Nanobody designs against SdhE

The target is the FAD assembly factor SdhE from Gammaproteobacteria.

Target sequence: MSVRSETFRRIQWQCRRGLNEVEVILIPFLEQQFEQLSSEEQQTFEVLLANEDMDLFDWFTRRAVSDEDSVQLLVEKILSCVESKF

Starting nanobody, numbered sequentially rather than by an antibody scheme: QVQLVESGGGLVQAGGSLKVSCAASGRTISNDYIAWFRQAPGKEREFVSGIYWNDRLLYADSVKGRFTISRDNTKNTVSLQMDSLKPEDTAVYYCAAHLADEPPILPFGGFKYWGQGTQVTVSS

Modelled complex:
């Protein structure tokens, strides 16, 4: 078992969602790619996680896009991670 | 449904330019989300650029300022102008479409329609 940072554990908590469809996308991305993200991308991930489950659902299903380019770029990276697994 | 065919790939020296194009048939794509992805050998496919239904443009940080995505509705094409090319840009470039009138793919994140890809090789 690797030692997890305080930041990782905080982010891990925020990836727990009431909407399962969102959670099943966020958790694999966290486990596989979060630590490889730049500091700026990690901060953007926290910004993304502060949004409501329904906003995340709309972004992940491509029904809507974030107004922030940095957030939308991260959405595309997250979706690429999911696509490669399925 | 739609068929996508990429063209315009090739070999170019670093610092050079190429334009790749994605031609659509079977449907007018003027209101669809069209994106470019690329995949280098041994790496996962990554997002490069996208053009949304309201013509909002998005660029990955690694290509911003060097690549320009555009849509030509008279030719039913989406193109990616690639300037100041680097060896790191070497990859197969794919276009993908999410059609405005289709429901989302489950599990989320997939594009249903992909082209076959076009090879871009940047030599030093």
């Amino acid at each position: 078992m690797s030692v997890r940072s305080e930041t990782f554990r905080r982010i891990q908590w925020q990836c727990r969602r009431g909407l399962n469809e969102v959670e099943v996308i966020l958790i694999p991305f966290l486990e596989q790619q979060f630590e490889q993200l730049s500091s700026e991308e990690q901060q953007t991930f926290e910004v993304l996680l502060a949004n409501e489950d329904m906003d995340l659902f709309d972004w992940f299903t491509r029904r809507a896009v974030s107004d922030e380019d940095s957030v939308q770029l991260l959405v595309e990276k997250i979706l690429s991670c999911v696509e490669s697994k399925f | 449904q739609v068929q996508l065919v990429e063209s315009g790939g090739g070999l170019v020296q670093a610092g050079g330019s190429l334009k790749v194009s994605c031609a659509a048939s079977g449907r007018t794509i003027s209101n669809d989300y069209i994106a470019w992805f690329r995949q280098a050998p041994g790496k996962e496919r990554e997002f490069v650029s996208g053009i949304y239904w309201n013509d909002r443009l998005l660029y990955a940080d690694s290509v911003k300022g060097r690549f320009t995505i555009s849509r030509d509705n008279t030719k039913n094409t989406v193109s990616l102008q690639m300037d100041s090319l680097k060896p790191e840009d070497t990859a197969v470039y794919y276009c993908a479409a999410h059609l405005a009138d289709e429901p989302p793919i489950l599990p989320f994140g997939g594009f249903k329609y992909w082209g076959q890809g076009t090879q871009v090789t940047v030599s030093s």

All structures and binding outcomes here are computed predictions, not experimental measurements.

Trial 1 is Pro104Val, in the binder's CDR3. Predicted verdict: improved binder. Proline rests against the target's Thr61 and Arg63, while valine keeps only Thr61. Nearby, binder Leu106 gains contacts with target Glu21, Ile25 and Phe60, though binder Arg56 loses a hydrogen bond to the target's Asp67 backbone. Removing the rigid proline may let the loop settle better. This variant becomes the baseline.

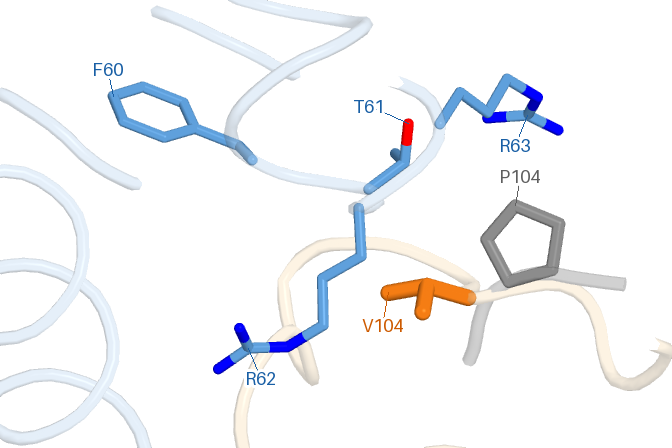
Pro104Val near target Thr61 and Arg63, with the old side chain gray, the new one orange and target residues blue. Dashes in these pictures mark polar contacts in a single prediction; some don't hold up in repeat predictions, and the text doesn't count them.

In trial 2, the CDR2 variant Tyr52Trp, set against the baseline, is predicted to be a roughly equivalent binder. Both rings lie against target Val65 and Gln72, but tryptophan lacks tyrosine's hydrogen bonds to Gln72 and Glu76, and binder Trp53 loses touch with Val65. The larger ring may compensate for the missing bonds. Tyr52 stays.

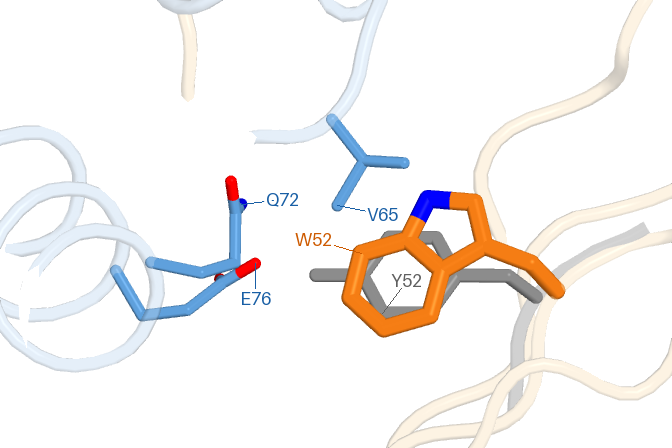
Tyr52Trp with target Val65, Gln72 and Glu76.

In trial 3, the CDR3 variant Gly110Phe outperforms the baseline in predicted binding. Glycine only grazes the target, whereas phenylalanine covers its Leu79, Val82, Glu83 and Phe86. Burying this largely hydrophobic patch at the end of a helix probably explains the gain. Binder Phe108 also picks up target Glu21, Val24 and Ile25, while binder Leu106 leaves Ile25, Phe57 and Phe60. The baseline now carries Val104 and Phe110.

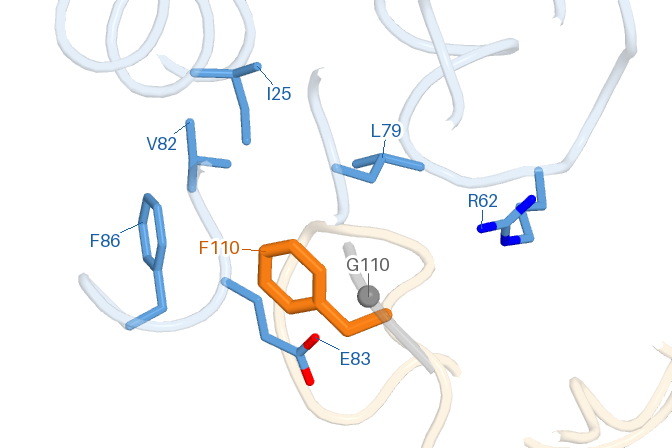
Gly110Phe with target Leu79, Val82, Glu83 and Phe86.

Trial 4 is Gly109Val, also in CDR3. Predicted verdict: impaired binder. The glycine backbone hydrogen-bonds to target Phe60 and Arg62. Valine gives up those bonds and sits on Leu79 and Val82, which binder Phe110 already covers in the baseline, so it may add little in return. Binder Phe108 loses target Glu21, Val24 and Ile25 as Leu106 returns to Ile25, Phe57 and Phe60. The change is dropped.

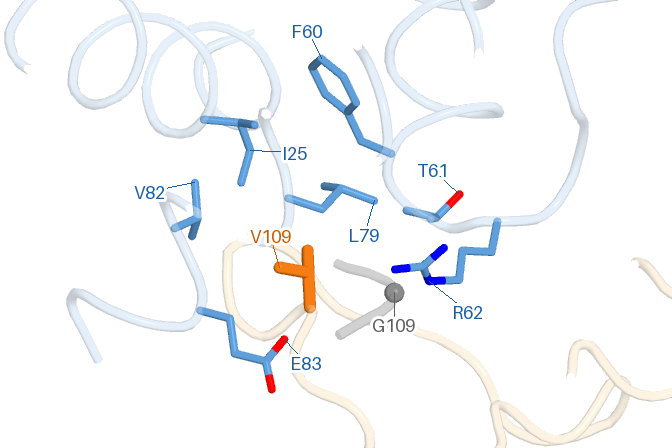
Gly109Val with target Phe60, Arg62, Leu79 and Val82.

In trial 5, the CDR3 variant Phe108Met is expected to be a much weaker binder than the baseline. Methionine keeps the ring's contacts with target Ile25 and Phe86 and adds Val82, but loses Glu21 and Val24. A slim, flexible side chain apparently fills this space less well than a broad ring, even though both are hydrophobic. Phe108 stays.

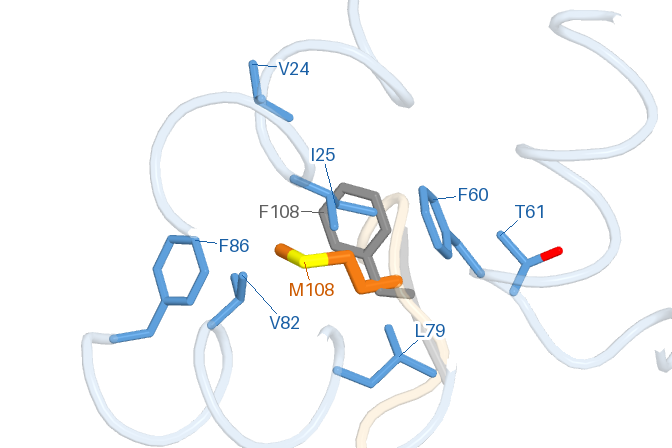
Phe108Met with target Val24, Ile25, Val82 and Phe86.

In trial 6, the CDR3 pair Val104Asn/Phe111Pro falls far below the baseline in modelled binding. Position 104 is marginal either way, brushing target Thr61 before and Arg63 after. Proline largely gives up the packing of Phe111 on target Arg62 and may distort the loop. Binder Arg45 gains a salt bridge to target Glu83, but binder Tyr33, Phe108 and Phe110 each lose some packing. The two changes cannot be judged separately, and neither is kept.

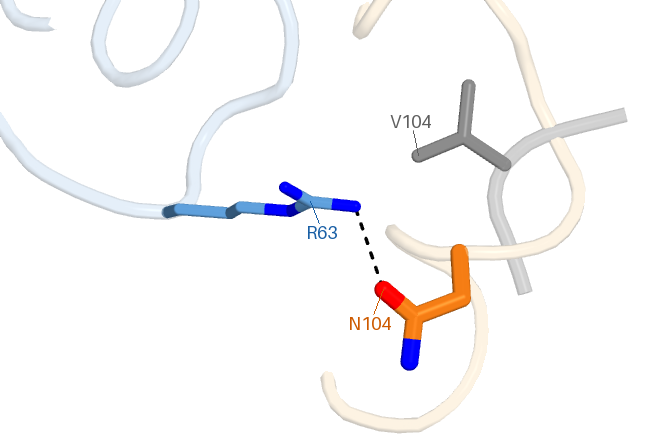
Val104Asn near target Arg63, with the old binder laid onto the new pose.

Trial 7 is Leu58Tyr, in CDR2. Predicted verdict: severely impaired binder. Leucine nestles against Asp69, Gln72 and Leu73 on a target helix. With tyrosine, the complex cannot be modelled reliably, so there are no new contacts to compare. The long, rigid ring may simply not fit. Leu58 stays.

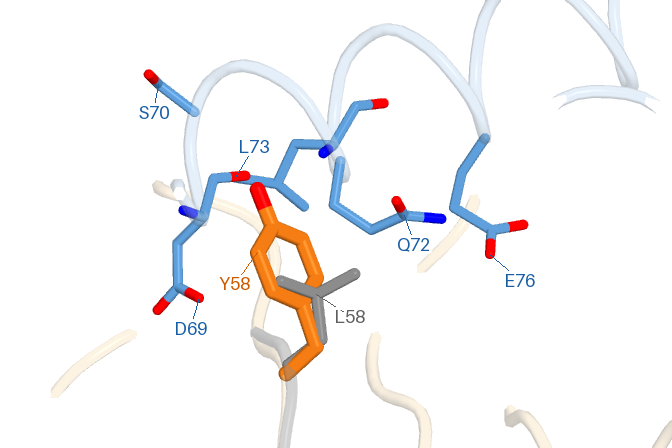
Leu58Tyr laid onto the earlier design's pose, with target Asp69, Gln72 and Leu73.

In trial 8, Leu58Arg, set against the baseline, is predicted to be a far weaker binder. Arginine could in principle pair with target Asp69, but again no dependable binding arrangement emerges. Together with the tyrosine result, this suggests that the spot beside target Leu73 suits a compact hydrophobic side chain over a longer, more polar one. The change is dropped.

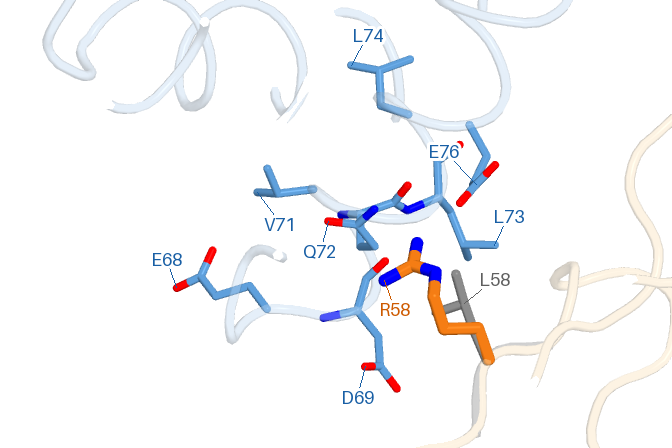
Leu58Arg laid onto the earlier design's pose, with target Asp69, Gln72, Leu73 and Glu76.

In trial 9, Gly109Val/Phe111Ala underperforms the baseline in predicted binding. Valine reaches target Leu79 and keeps the backbone hydrogen bond to Arg62, but not the one to Phe60. Alanine is too short to replace the ring's packing on Arg62. Binder Phe108 again leaves target Glu21, Val24 and Ile25, while binder Lys64 gains a salt bridge to target Asp69. Gly109Val alone is already unfavorable on this baseline, so the cost of alanine is unclear. Neither change is kept.

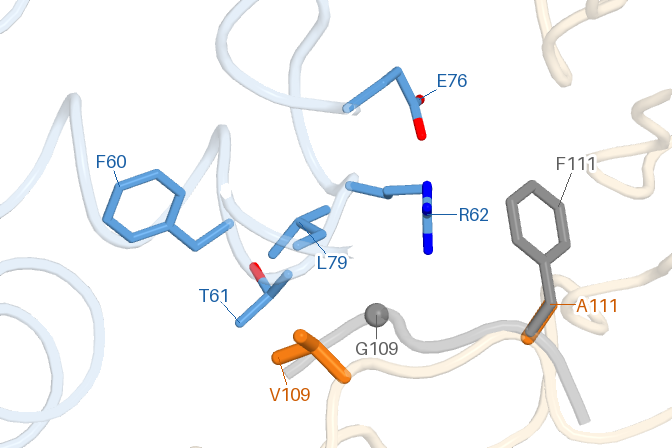
Gly109Val/Phe111Ala with target Phe60, Arg62 and Leu79.

Trial 10 is Phe110Ser. Predicted verdict: greatly impaired binder. The ring's contacts with target Leu79, Val82, Glu83 and Phe86 shrink to a faint touch on Glu83, and binder Phe108 loses target Val24. With a small polar residue here and glycine at 109, the hydrophobic patch is probably left poorly covered. The baseline is unchanged.

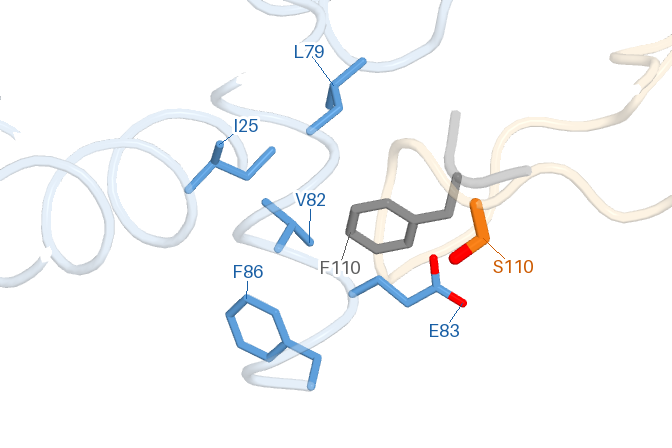
Phe110Ser with target Leu79, Val82, Glu83 and Phe86.

In trial 11, the CDR3 variant Leu106His is expected to bind about as well as the baseline. In this form of the loop, neither leucine nor histidine holds a lasting contact with the target, which likely explains why the added polarity matters little. Leu106 stays.

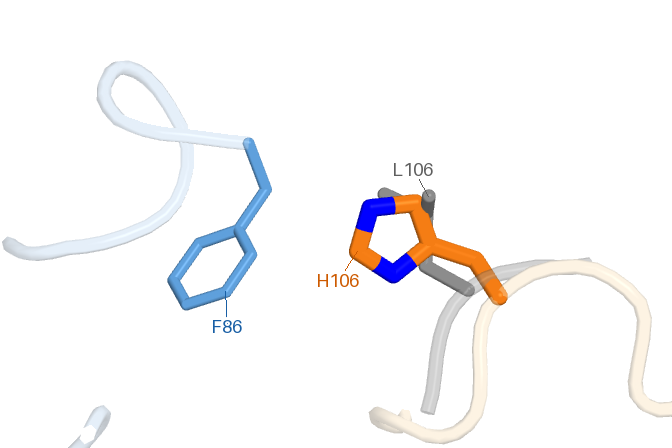
Leu106His with target Phe86.

In trial 12, Tyr33Ser/Phe108Asp lags far behind the baseline in computed binding. Binder Tyr33, in CDR1, leans on target Arg62 and Glu76 and hydrogen-bonds to the latter, while binder Phe108 covers target Glu21, Val24, Ile25 and Phe86. The variant yields no trustworthy model of the complex. Serine has much less reach, and aspartate would put a negative charge near Glu21 and hydrophobic residues, so either could be responsible. Both are dropped.

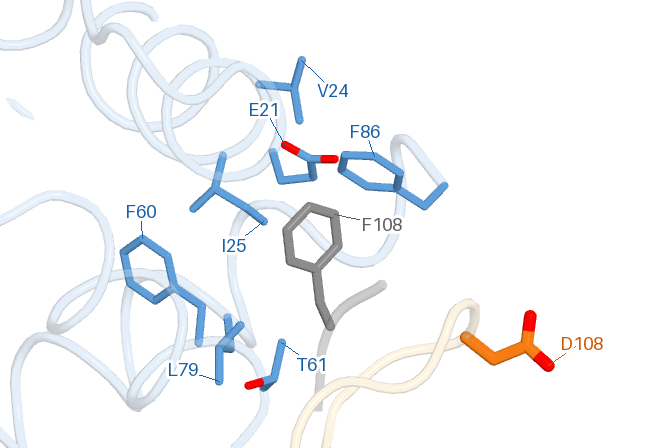
Phe108Asp laid onto the earlier design's pose, with target Glu21, Val24, Ile25 and Phe86.

Trial 13 is His98Gln, in CDR3. Predicted verdict: impaired binder. Glutamine keeps histidine's packing on target Arg62 and adds hydrogen bonds to that residue and the Thr61 backbone. Binder Lys64 and Leu106 also gain contacts, while Phe108 loses target Glu21, Val24 and Ile25. These contacts do not clearly explain the decline, and extra hydrogen bonds evidently do not guarantee a better prediction. His98 stays.

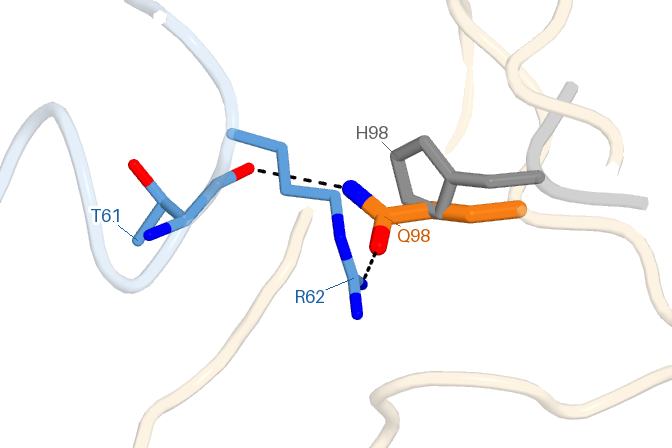
His98Gln with target Thr61 and Arg62.

In trial 14, Tyr52Asn/Phe108Leu, set against the baseline, is predicted to be a much weaker binder. It removes two of the binder's aromatic rings, one on target Val65 and Gln72 and the other on Glu21, Val24, Ile25 and Phe86. No reliable placement on the target is found. The smaller side chains may leave gaps at both sites, but their effects cannot be separated. Neither is kept.

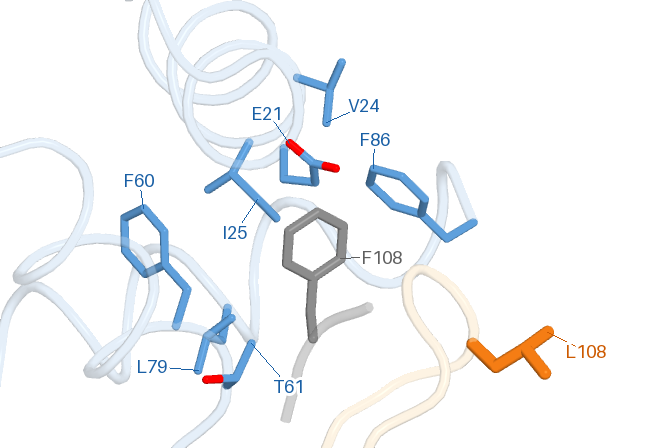
Phe108Leu laid onto the earlier design's pose, with target Glu21, Val24, Ile25 and Phe86.

In trial 15, Gly109Val/Phe110Gly outperforms the baseline in predicted binding. Valine trades glycine's backbone hydrogen bonds to target Phe60 and Arg62 for packing on Leu79, Val82 and Glu83, taking over most of the patch that binder Phe110 vacates. Binder Arg45 gains a salt bridge to target Glu83, and binder Leu106 meets target Ile25 and Phe57 as Phe108 withdraws from Glu21, Val24 and Ile25. This variant differs from that of trial 4 only at 110, so valine appears to need a small neighbor there. Both changes enter the baseline.

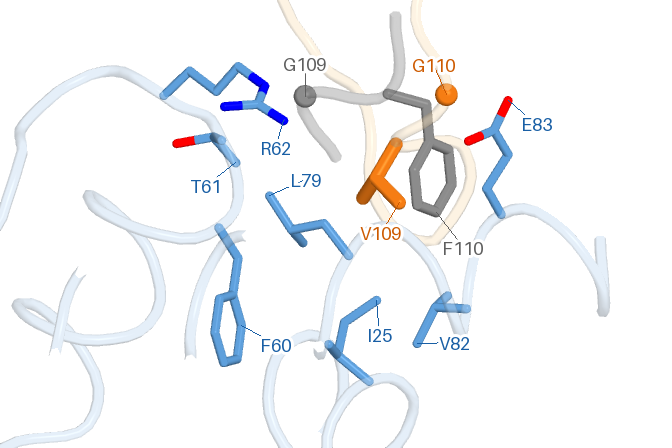
Gly109Val/Phe110Gly with target Arg62, Leu79, Val82 and Glu83.

Trial 16 is Val109Leu/Gly110Val. Predicted verdict: severely impaired binder. Leucine holds none of valine's contacts with target Leu79, Val82 and Glu83. The new valine at 110 reaches Leu79 and Glu83, unlike the glycine that only skims Glu83, but binder Leu106 loses target Glu21, Phe57 and Phe60. Added bulk at adjacent positions may again disturb the loop, though neither change is isolated. Both are dropped.

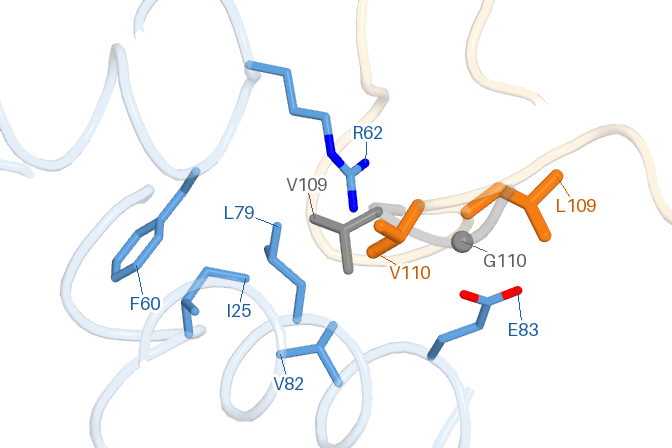
Val109Leu/Gly110Val with target Leu79, Val82 and Glu83.

The best design overall comes from trial 15 and differs from the start by Pro104Val/Gly109Val. Its interface is modelled with confidence, and its predicted binding is far better than the starting nanobody's.

Final sequence: QVQLVESGGGLVQAGGSLKVSCAASGRTISNDYIAWFRQAPGKEREFVSGIYWNDRLLYADSVKGRFTISRDNTKNTVSLQMDSLKPEDTAVYYCAAHLADEPVILPFVGFKYWGQGTQVTVSS

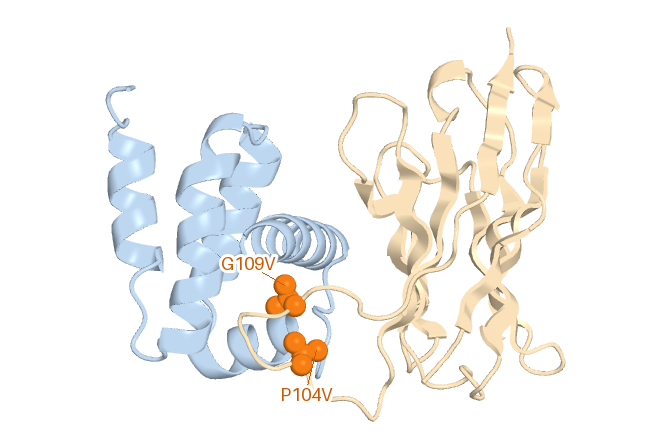
The final complex, with the target pale blue, the binder pale orange and the side chains changed by Pro104Val/Gly109Val as orange spheres.

Against SdhE, the predictions favor one hydrophobic CDR3 side chain on the target's Leu79 and Val82. Binder Val109 followed by Gly110 does best, and Gly109 followed by Phe110 comes next. Valine is preferred to proline at 104, and in the best design binder Leu106 lies across target Glu21, Ile25, Phe57, Phe60 and Thr61. Binder Phe108 beats methionine in the Phe110 background, and in the best design it joins Pro107 on target Phe86.

Elsewhere, the predictions favor keeping the binder's compact Leu58 against target Leu73, an aromatic ring at 52 against Val65 and Gln72, and His98 against Arg62. Binder Tyr33 and Phe111 also rest on Arg62, although neither is varied alone. Binder Phe47 packs on target Leu73 and Glu76, Tyr33 and Tyr52 hydrogen-bond to Glu76, and Arg45 and Arg56 pair with the target's Glu83 and Asp69, respectively. The predictions disfavor bulk at both 109 and 110, leaving both small, giving up the ring at 108, and long or charged side chains at 58.